The target is a bacterial protein known as nucleotide modification associated domain-containing protein. Its binding site is mostly helical, with a few loop residues, and mixes hydrophobic, polar and charged side chains.

Target sequence: MKKINEDKMTFMQDILGIQTDMGVEMLRAACECVQLFDTKQLDYGSSNIALGGEMGIAVRLQDKVSRMRNLLLKELKGDANVNHESLEDTFKDAANYGMIGLILKRGLWK

The binder is a nanobody (VHH) that starts from this sequence: QVQLQESGGGLVQAGGSLRLSCAASGTSRRILSAGWYRQAPGKEREFVAAIAGSGVLFYADSVKGRFTISRDNAKNTVYLQMNSLKPEDTAVYYCAVELETPDGMLGPSYWGQGTQVTVSS

Backbone model:
Amino acid sequence: MKKINEDKMTFMQDILGIQTDMGVEMLRAACECVQLFDTKQLDYGSSNIALGGEMGIAVRLQDKVSRMRNLLLKELKGDANVNHESLEDTFKDAANYGMIGLILKRGLWK
Amino acid sequence: QVQLQESGGGLVQAGGSLRLSCAASGTSRRILSAGWYRQAPGKEREFVAAIAGSGVLFYADSVKGRFTISRDNAKNTVYLQMNSLKPEDTAVYYCAVELETPDGMLGPSYWGQGTQVTVSS
Repeated sequence: MKKINEDKMTFMQDILGIQTDMGVEMLRAACECVQLFDTKQLDYGSSNIALGGEMGIAVRLQDKVSRMRNLLLKELKGDANVNHESLEDTFKDAANYGMIGLILKRGLWK
Repeated sequence: QVQLQESGGGLVQAGGSLRLSCAASGTSRRILSAGWYRQAPGKEREFVAAIAGSGVLFYADSVKGRFTISRDNAKNTVYLQMNSLKPEDTAVYYCAVELETPDGMLGPSYWGQGTQVTVSS
């Protein structure tokens, strides 16, 4: 929802030592994922997202991968009902579950 | 307003069977995925079994071949069939579910209050 200030993006690129064009695009995507996660955490609280621990994350990721596969197969068939925003949101959710799993493994999820 | 009703626990002799149920009510949303976890006194909660929305099944090694997770979408209910029970299966069993959302987005898990399973030798 909130736009990222481009001057602050450039600052982050310098701090992280990002040297490639795809690294810049990766950083931008990661920021969008974090914004989505933060909104969901405000809505649901942290305990309800990861109560199943690392295995719960794996189960949720399986569902996101299945959804990605189904949407991509529909696109290959030329199905006009494929929602572009739905696939993008599924990618963001999968990325966020991966990051939550990392935080859980580190013992930092509260 | 979503409520999970767990049932089917109890006392059973080693080698016996129990079937746990976890029914979701207070919502028109269907169960997307579900899992069972257990916690014995003095131990951390551990994973037992899960069924993903796709139907992919997950089992802890300690229960593989003895326990079967399944669901009945018409009843919005998840089951854990526990066969060949052993004293080390004694624990409080918790169900956890994720419900379908209209957009498939990240949402919370719902947890039951737990049901006691006690396996006597």

Residues are numbered sequentially along each chain, not by an antibody scheme. All structures and binding effects described here are computed predictions, not laboratory measurements. The nanobody initially meets the target through CDR2 and CDR3, with contributions from CDR1 and the framework. Each candidate is made from the best design so far, called the current lead.

The first candidate is E98R+G104T, in CDR3. Binder E98 forms a salt bridge with target R60, and the backbone of G104 hydrogen-bonds to target K64. The predicted effect is positive, and this becomes the current lead. R98 pairs with target D63, although it lies near the like charge of R60, while T104 rests against target Y44. Either new contact might help, but their effects cannot be separated.

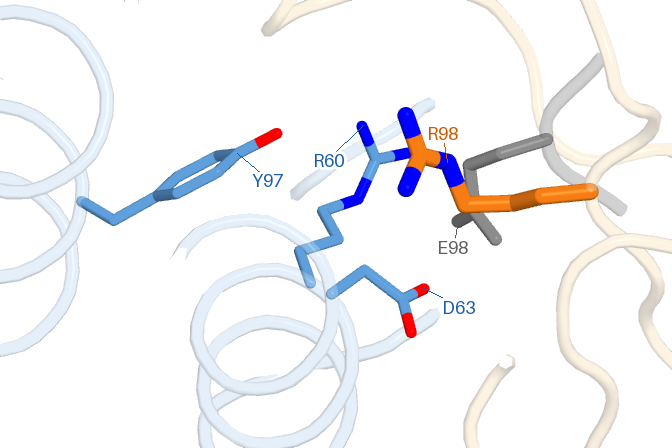
E98R near target R60, D63 and Y97, with the old side chain gray, the new one orange and target residues blue. Throughout, dashed lines are the polar contacts of just the one model drawn; the discussion ignores those that don't recur across predictions.

Next comes R98Q+G107K. Binder R98 contacts target R60 and D63, and G107 makes a backbone hydrogen bond to R60. The pair is predicted to strengthen binding, and both changes are carried forward. Q98 only grazes target V59 and R60, while K107 keeps the backbone bond and lies against target Y44. Lysine's long hydrocarbon stem can cover an aromatic ring, which may contribute.

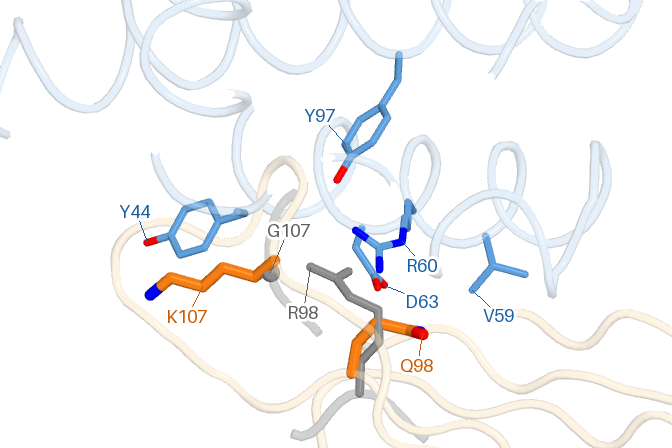
R98Q+G107K with target Y44, V59, R60 and D63.

S54G+S109Y replaces two binder serines. S54 in CDR2 hydrogen-bonds to target Q62, and S109 in CDR3 bonds to target R60 and, through its backbone, N48. Predicted binding is about the same, so the current lead stays. The G54 backbone bonds to target S66, while Y109 leans on target R60 and bonds to the backbone of target G56. The changes could each be neutral, or they could cancel.

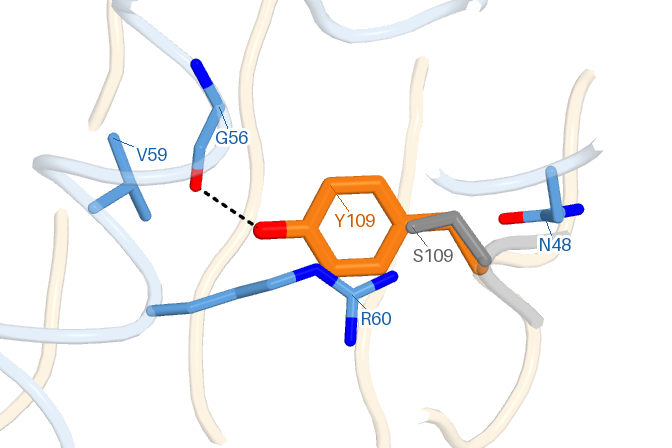
S109Y with target N48, G56, V59 and R60.

In F58L+S109D, the binder's original phenylalanine covers target V59 and its serine bonds to target N48 and R60. This candidate is a poorer predicted binder. D109 forms a salt bridge with R60, but L58 scarcely reaches target M55 and V59. Lost hydrophobic packing may outweigh the charge pair, or the aspartate may itself be unfavorable.

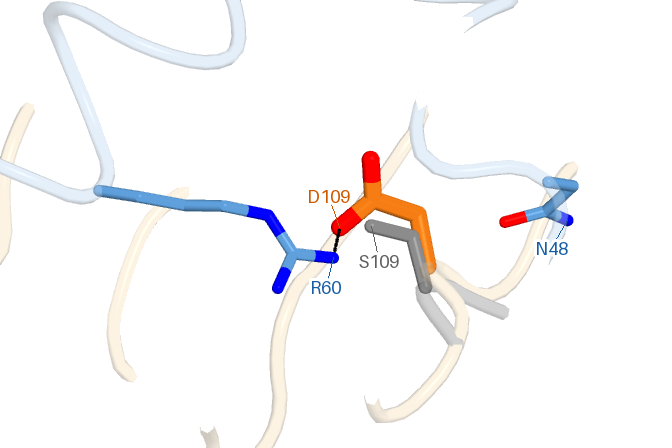
S109D beside target N48 and R60.

V56P+P108Y adds a proline to CDR2 and removes one from CDR3. Binder V56 rests on target Q62, while P108 brushes target Y44, N48 and R60. The predicted effect is strongly negative. P56 still meets Q62 and Y108 contacts N48, but binder L32 and S33 lose target D63. Proline restricts the backbone, so either change could disturb how the loops sit.

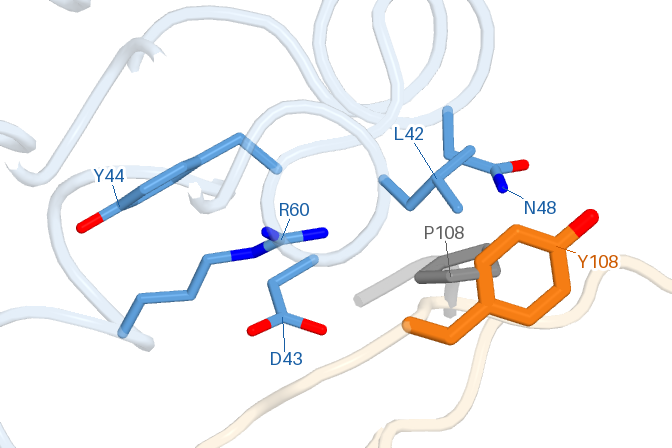
P108Y with target Y44, N48 and R60.

K107R+S109M alters the binder lysine lying on target Y44 and the serine bonded to target N48 and R60. It is predicted to weaken binding. R107 retains its backbone bond to R60 but leaves Y44, and M109 touches N48 without the serine's hydrogen bonds. The CDR1 contacts with target D63 also disappear, so several losses could be responsible.

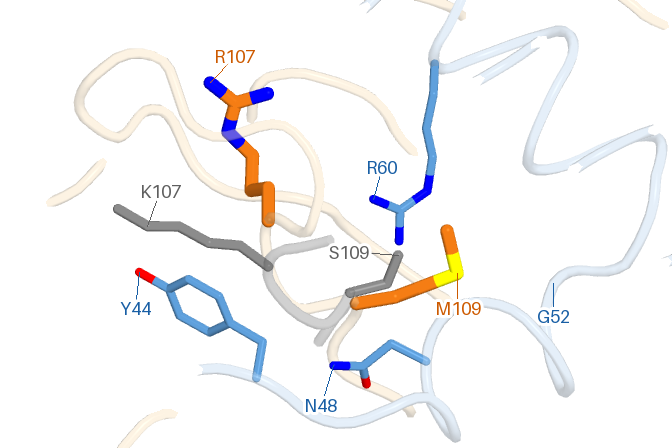
K107R+S109M with target Y44, N48, G52 and R60.

S109E changes only that serine, with its bonds to target N48 and R60. The result is a poorer predicted binder. E109 gains a salt bridge with R60 and bonds to the backbone of target L51 and G52, yet binder M105 loses target F37, and binder L106 loses target Q41 and Y97. Accommodating a larger side chain may shift the rest of CDR3, making local gains costly elsewhere.

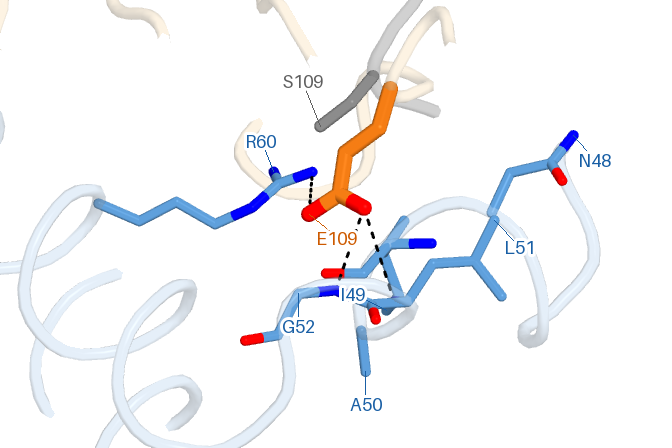
S109E with target N48, L51, G52 and R60.

The next candidate is S33T+L106W. Binder S33 hydrogen-bonds to target D63, and L106 nestles among target F37, K40, Q41, Y44 and W109. Predicted binding weakens greatly. T33 touches target V59 instead of D63, while W106 reaches target I49 and I100 but leaves Q41. Binder T104 also loses its bond to target K64. The bulky indole may displace the loop, though the lost D63 bond could matter too.

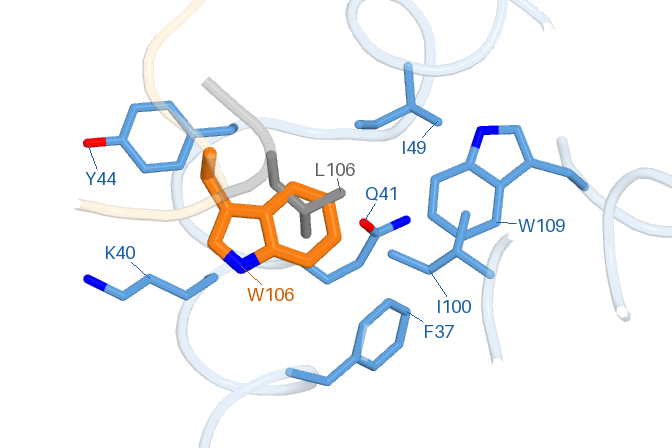
L106W among target F37, K40, Y44, I49, I100 and W109.

G53N+F58L lies wholly in CDR2, where the G53 backbone bonds to target D63 and F58 covers target V59. This is a far poorer predicted binder. No reliable bound arrangement emerges, so contacts cannot explain the result. F58L has now appeared in two unfavorable candidates, which casts suspicion on it without isolating it.

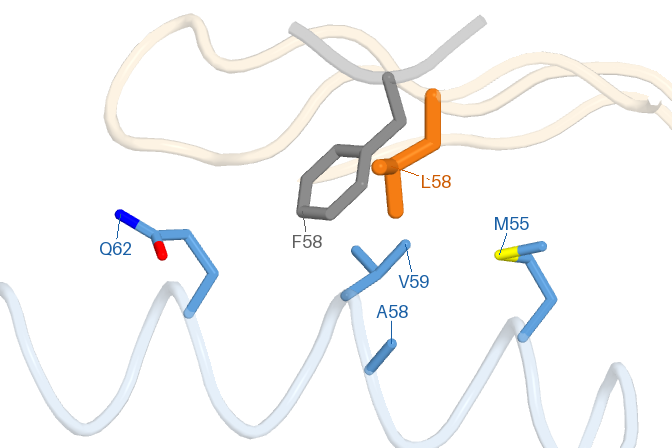
F58L with target M55, A58, V59 and Q62.

M105W+P108S returns to CDR3. Binder M105 fits among target F37, K40, D93, N96 and Y97, whereas P108 only skims the surface. The predicted effect is negative. W105 reaches target I100 but leaves N96, S108 makes no lasting contact, and binder L106 loses target F37 and Q41. A rigid ring may fit less well than flexible methionine, or the loop may need the proline's stiffness.

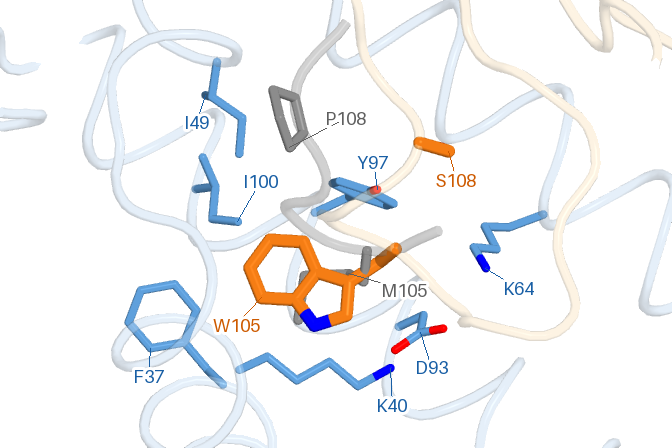
M105W+P108S with target F37, K40, D93, Y97 and I100.

In L32E+S109Y, the binder's leucine starts against target D63 and its serine is bonded to target N48 and R60. Together the changes are predicted to weaken binding. Y109 rests on R60, E32 puts a negative charge beside D63, and binder S33 loses its bond to that aspartate. Repulsion between the carboxylates is a plausible cause, although the tyrosine may share the blame.

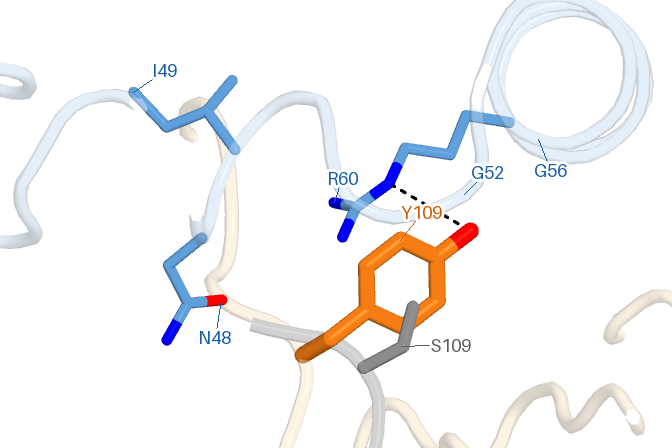
S109Y with target N48, G52, G56 and R60.

S54G now appears alone, removing the binder hydroxyl group at a position that bonds to target Q62. It gives a better predicted binder and becomes the current lead. The G54 backbone bonds to target S66, binder G53 adds a backbone bond to Q62, and binder A52 meets target V59. Glycine's flexibility probably lets CDR2 settle against the helix. This also suggests that S109Y offset the benefit when the two were combined.

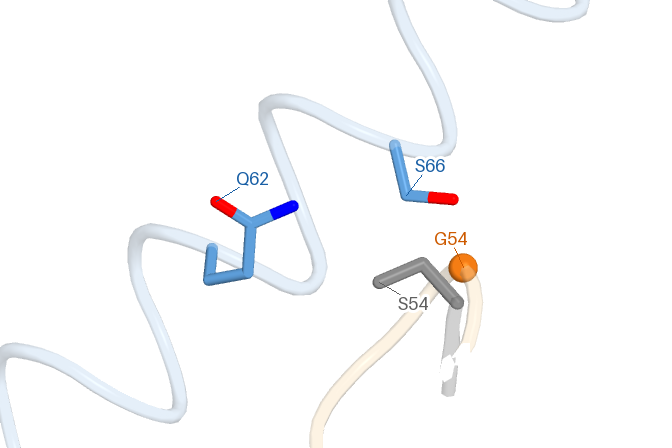
S54G beside target Q62 and S66.

G53Y replaces the neighboring binder glycine, whose backbone bonds to target Q62 and D63. The predicted effect is roughly neutral, and the change is not kept. Y53 spreads over target D63, S66 and R67 and hydrogen-bonds to target N70. However, binder A52 and G54 lose their newly acquired contacts, so gains and losses seem to balance.

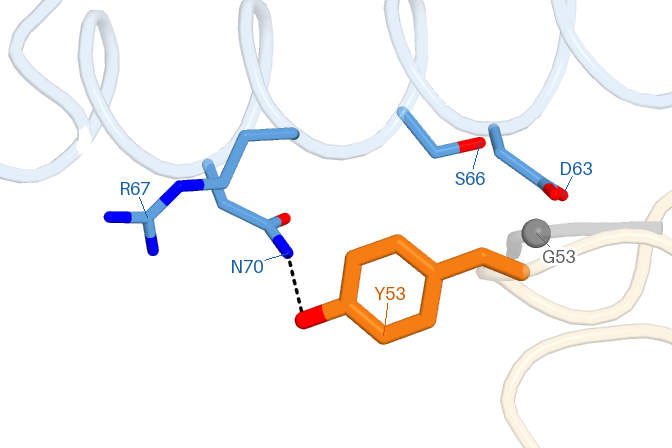
G53Y with target D63, S66, R67 and N70.

G53R+G54N replaces both glycines, which between them make backbone bonds to target Q62, D63 and S66. Binding is predicted to weaken sharply. N54 bonds to S66, and R53 covers much the same surface as tyrosine but brings a positive charge close to target R67. Since tyrosine is tolerated, size alone at 53 is an unlikely cause. Repulsion or the loss of glycine at 54 is more plausible.

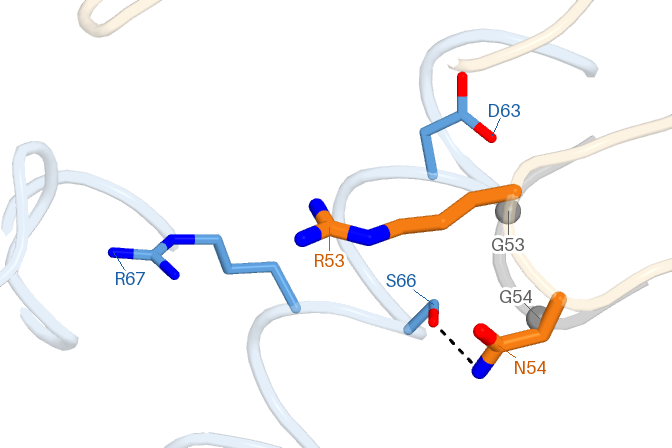
G53R+G54N with target D63, S66 and R67.

G53Y+D103E revisits the glycine bonded to target Q62 and D63 and lengthens binder D103, which lies against target K40 in a salt bridge. Predicted binding is essentially unchanged, and the current lead stands. Y53 makes the same trade as before, and E103 preserves the salt bridge. Either acid apparently suits this flexible lysine.

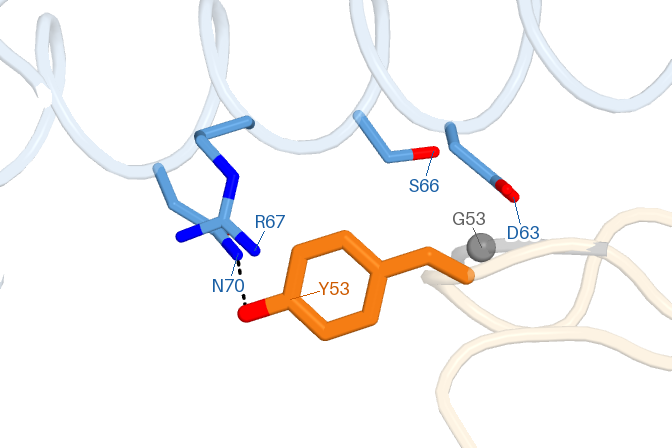
G53Y near target D63, S66, R67 and N70.

S33F+M105I changes the binder serine bonded to target D63 and the methionine lodged among target F37, K40, D93, N96 and Y97. The predicted effect is large and negative. The nanobody cannot be placed with confidence, leaving no contacts to interpret. On chemical grounds, phenylalanine cannot replace a hydroxyl's hydrogen bond, and branched isoleucine may not follow methionine's path.

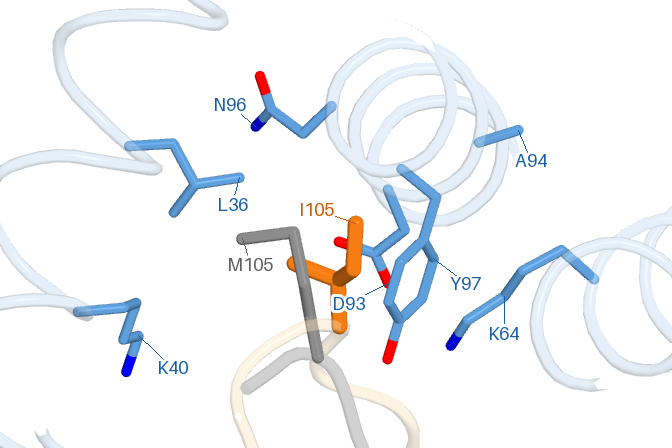
M105I with target K40, D93, N96 and Y97.

Q98R restores arginine where the binder's glutamine lightly touches target V59, R60 and D63. It makes little difference to predicted binding, so Q98 stays. The salt bridge to D63 returns, perhaps offset by repulsion from R60. This near equivalence suggests that G107K supplied the earlier gain from R98Q+G107K, although CDR2 has changed since then.

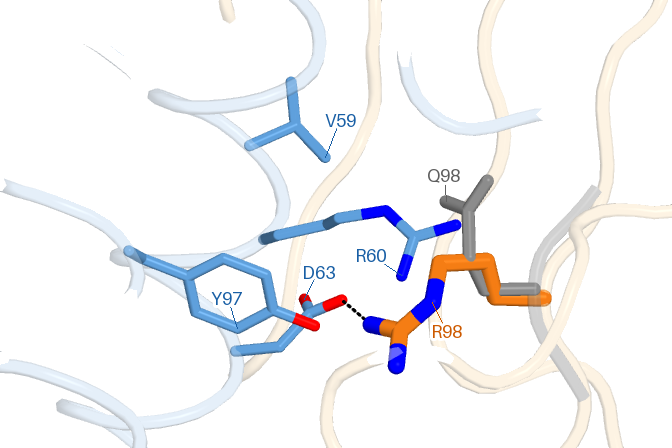
Q98R with target V59, R60, D63 and Y97.

L106I substitutes an isomer for the binder leucine that contacts target F37, K40, Q41, Y44 and W109. The candidate is a poorer predicted binder. I106 keeps F37 but otherwise meets target Y97 and I100, while binder D103 loses its salt bridge to K40 and T104 its bond to target K64. Size and hydrophobicity hardly change, so side-chain shape is the likely issue.

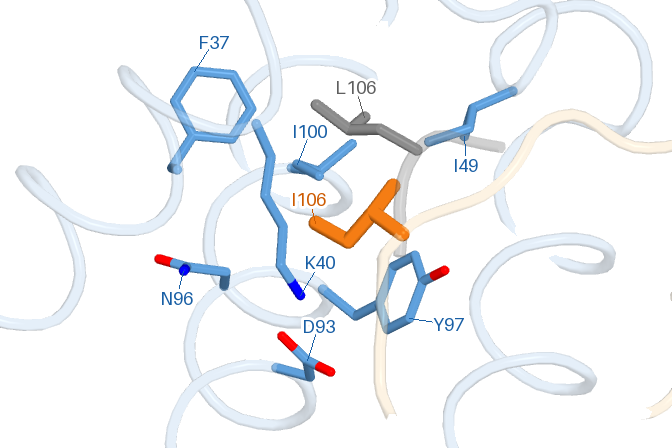
L106I with target F37, K40, Y97 and I100.

Q98R+L99F changes the binder glutamine that grazes target V59, R60 and D63, along with a leucine that has no persistent target contact. The predicted effect is about neutral, and neither change is kept. R98 again pairs with D63 close to R60, and F99 does not engage the target, which probably explains why it adds nothing.

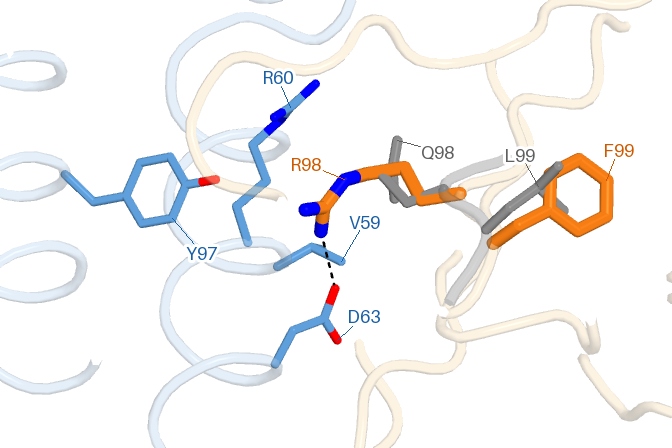
Q98R+L99F with target V59, R60, D63 and Y97.

The best design overall carries S54G+E98Q+G104T+G107K relative to the start. It is a far better predicted binder than the starting nanobody, and its interface is modelled with moderate confidence.

Final sequence: QVQLQESGGGLVQAGGSLRLSCAASGTSRRILSAGWYRQAPGKEREFVAAIAGGGVLFYADSVKGRFTISRDNAKNTVYLQMNSLKPEDTAVYYCAVQLETPDTMLKPSYWGQGTQVTVSS

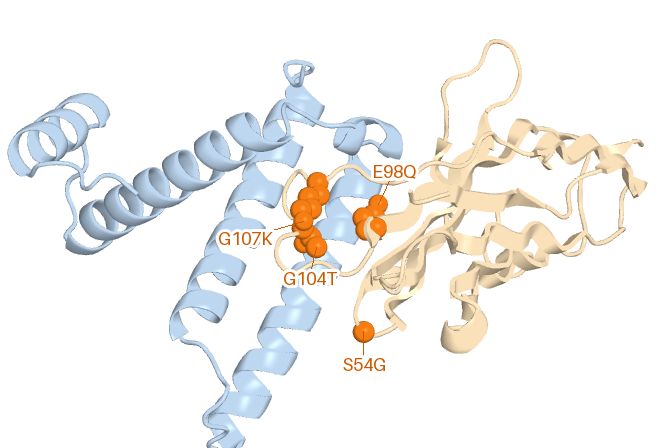
The final complex, with the target pale blue, the binder pale orange and side chains that differ from the start as orange spheres.

Against this target, the predictions favor a CDR3 with closely fitting aliphatic side chains: methionine at 105 against target F37, D93 and Y97, and leucine at 106 against target F37, Y44 and W109. Around them, the favored binder has an acid at 103 for target K40, threonine at 104 for target K64, lysine at 107 along target Y44 and a small serine at 109 for target R60. Binder position 98 accepts glutamine or arginine.

Along the target helix from M55 to S66, the predictions favor glycine at binder position 54, allow glycine or tyrosine at 53, and support keeping binder F58 over target V59 and binder L32 and S33 at target D63. Framework residues Y37, F47 and W111, never varied, complete the interface at target L51, G52 and M55.

The clearest changes to avoid, each unfavorable alone, are L106I and S109E. Paired changes also argue, less directly, against tryptophan at 105 or 106, a smaller residue at 58, replacing P108, and placing like charges beside target D63 or R67. In these predictions, a new contact is seldom worth having if it displaces those the neighboring residues already make.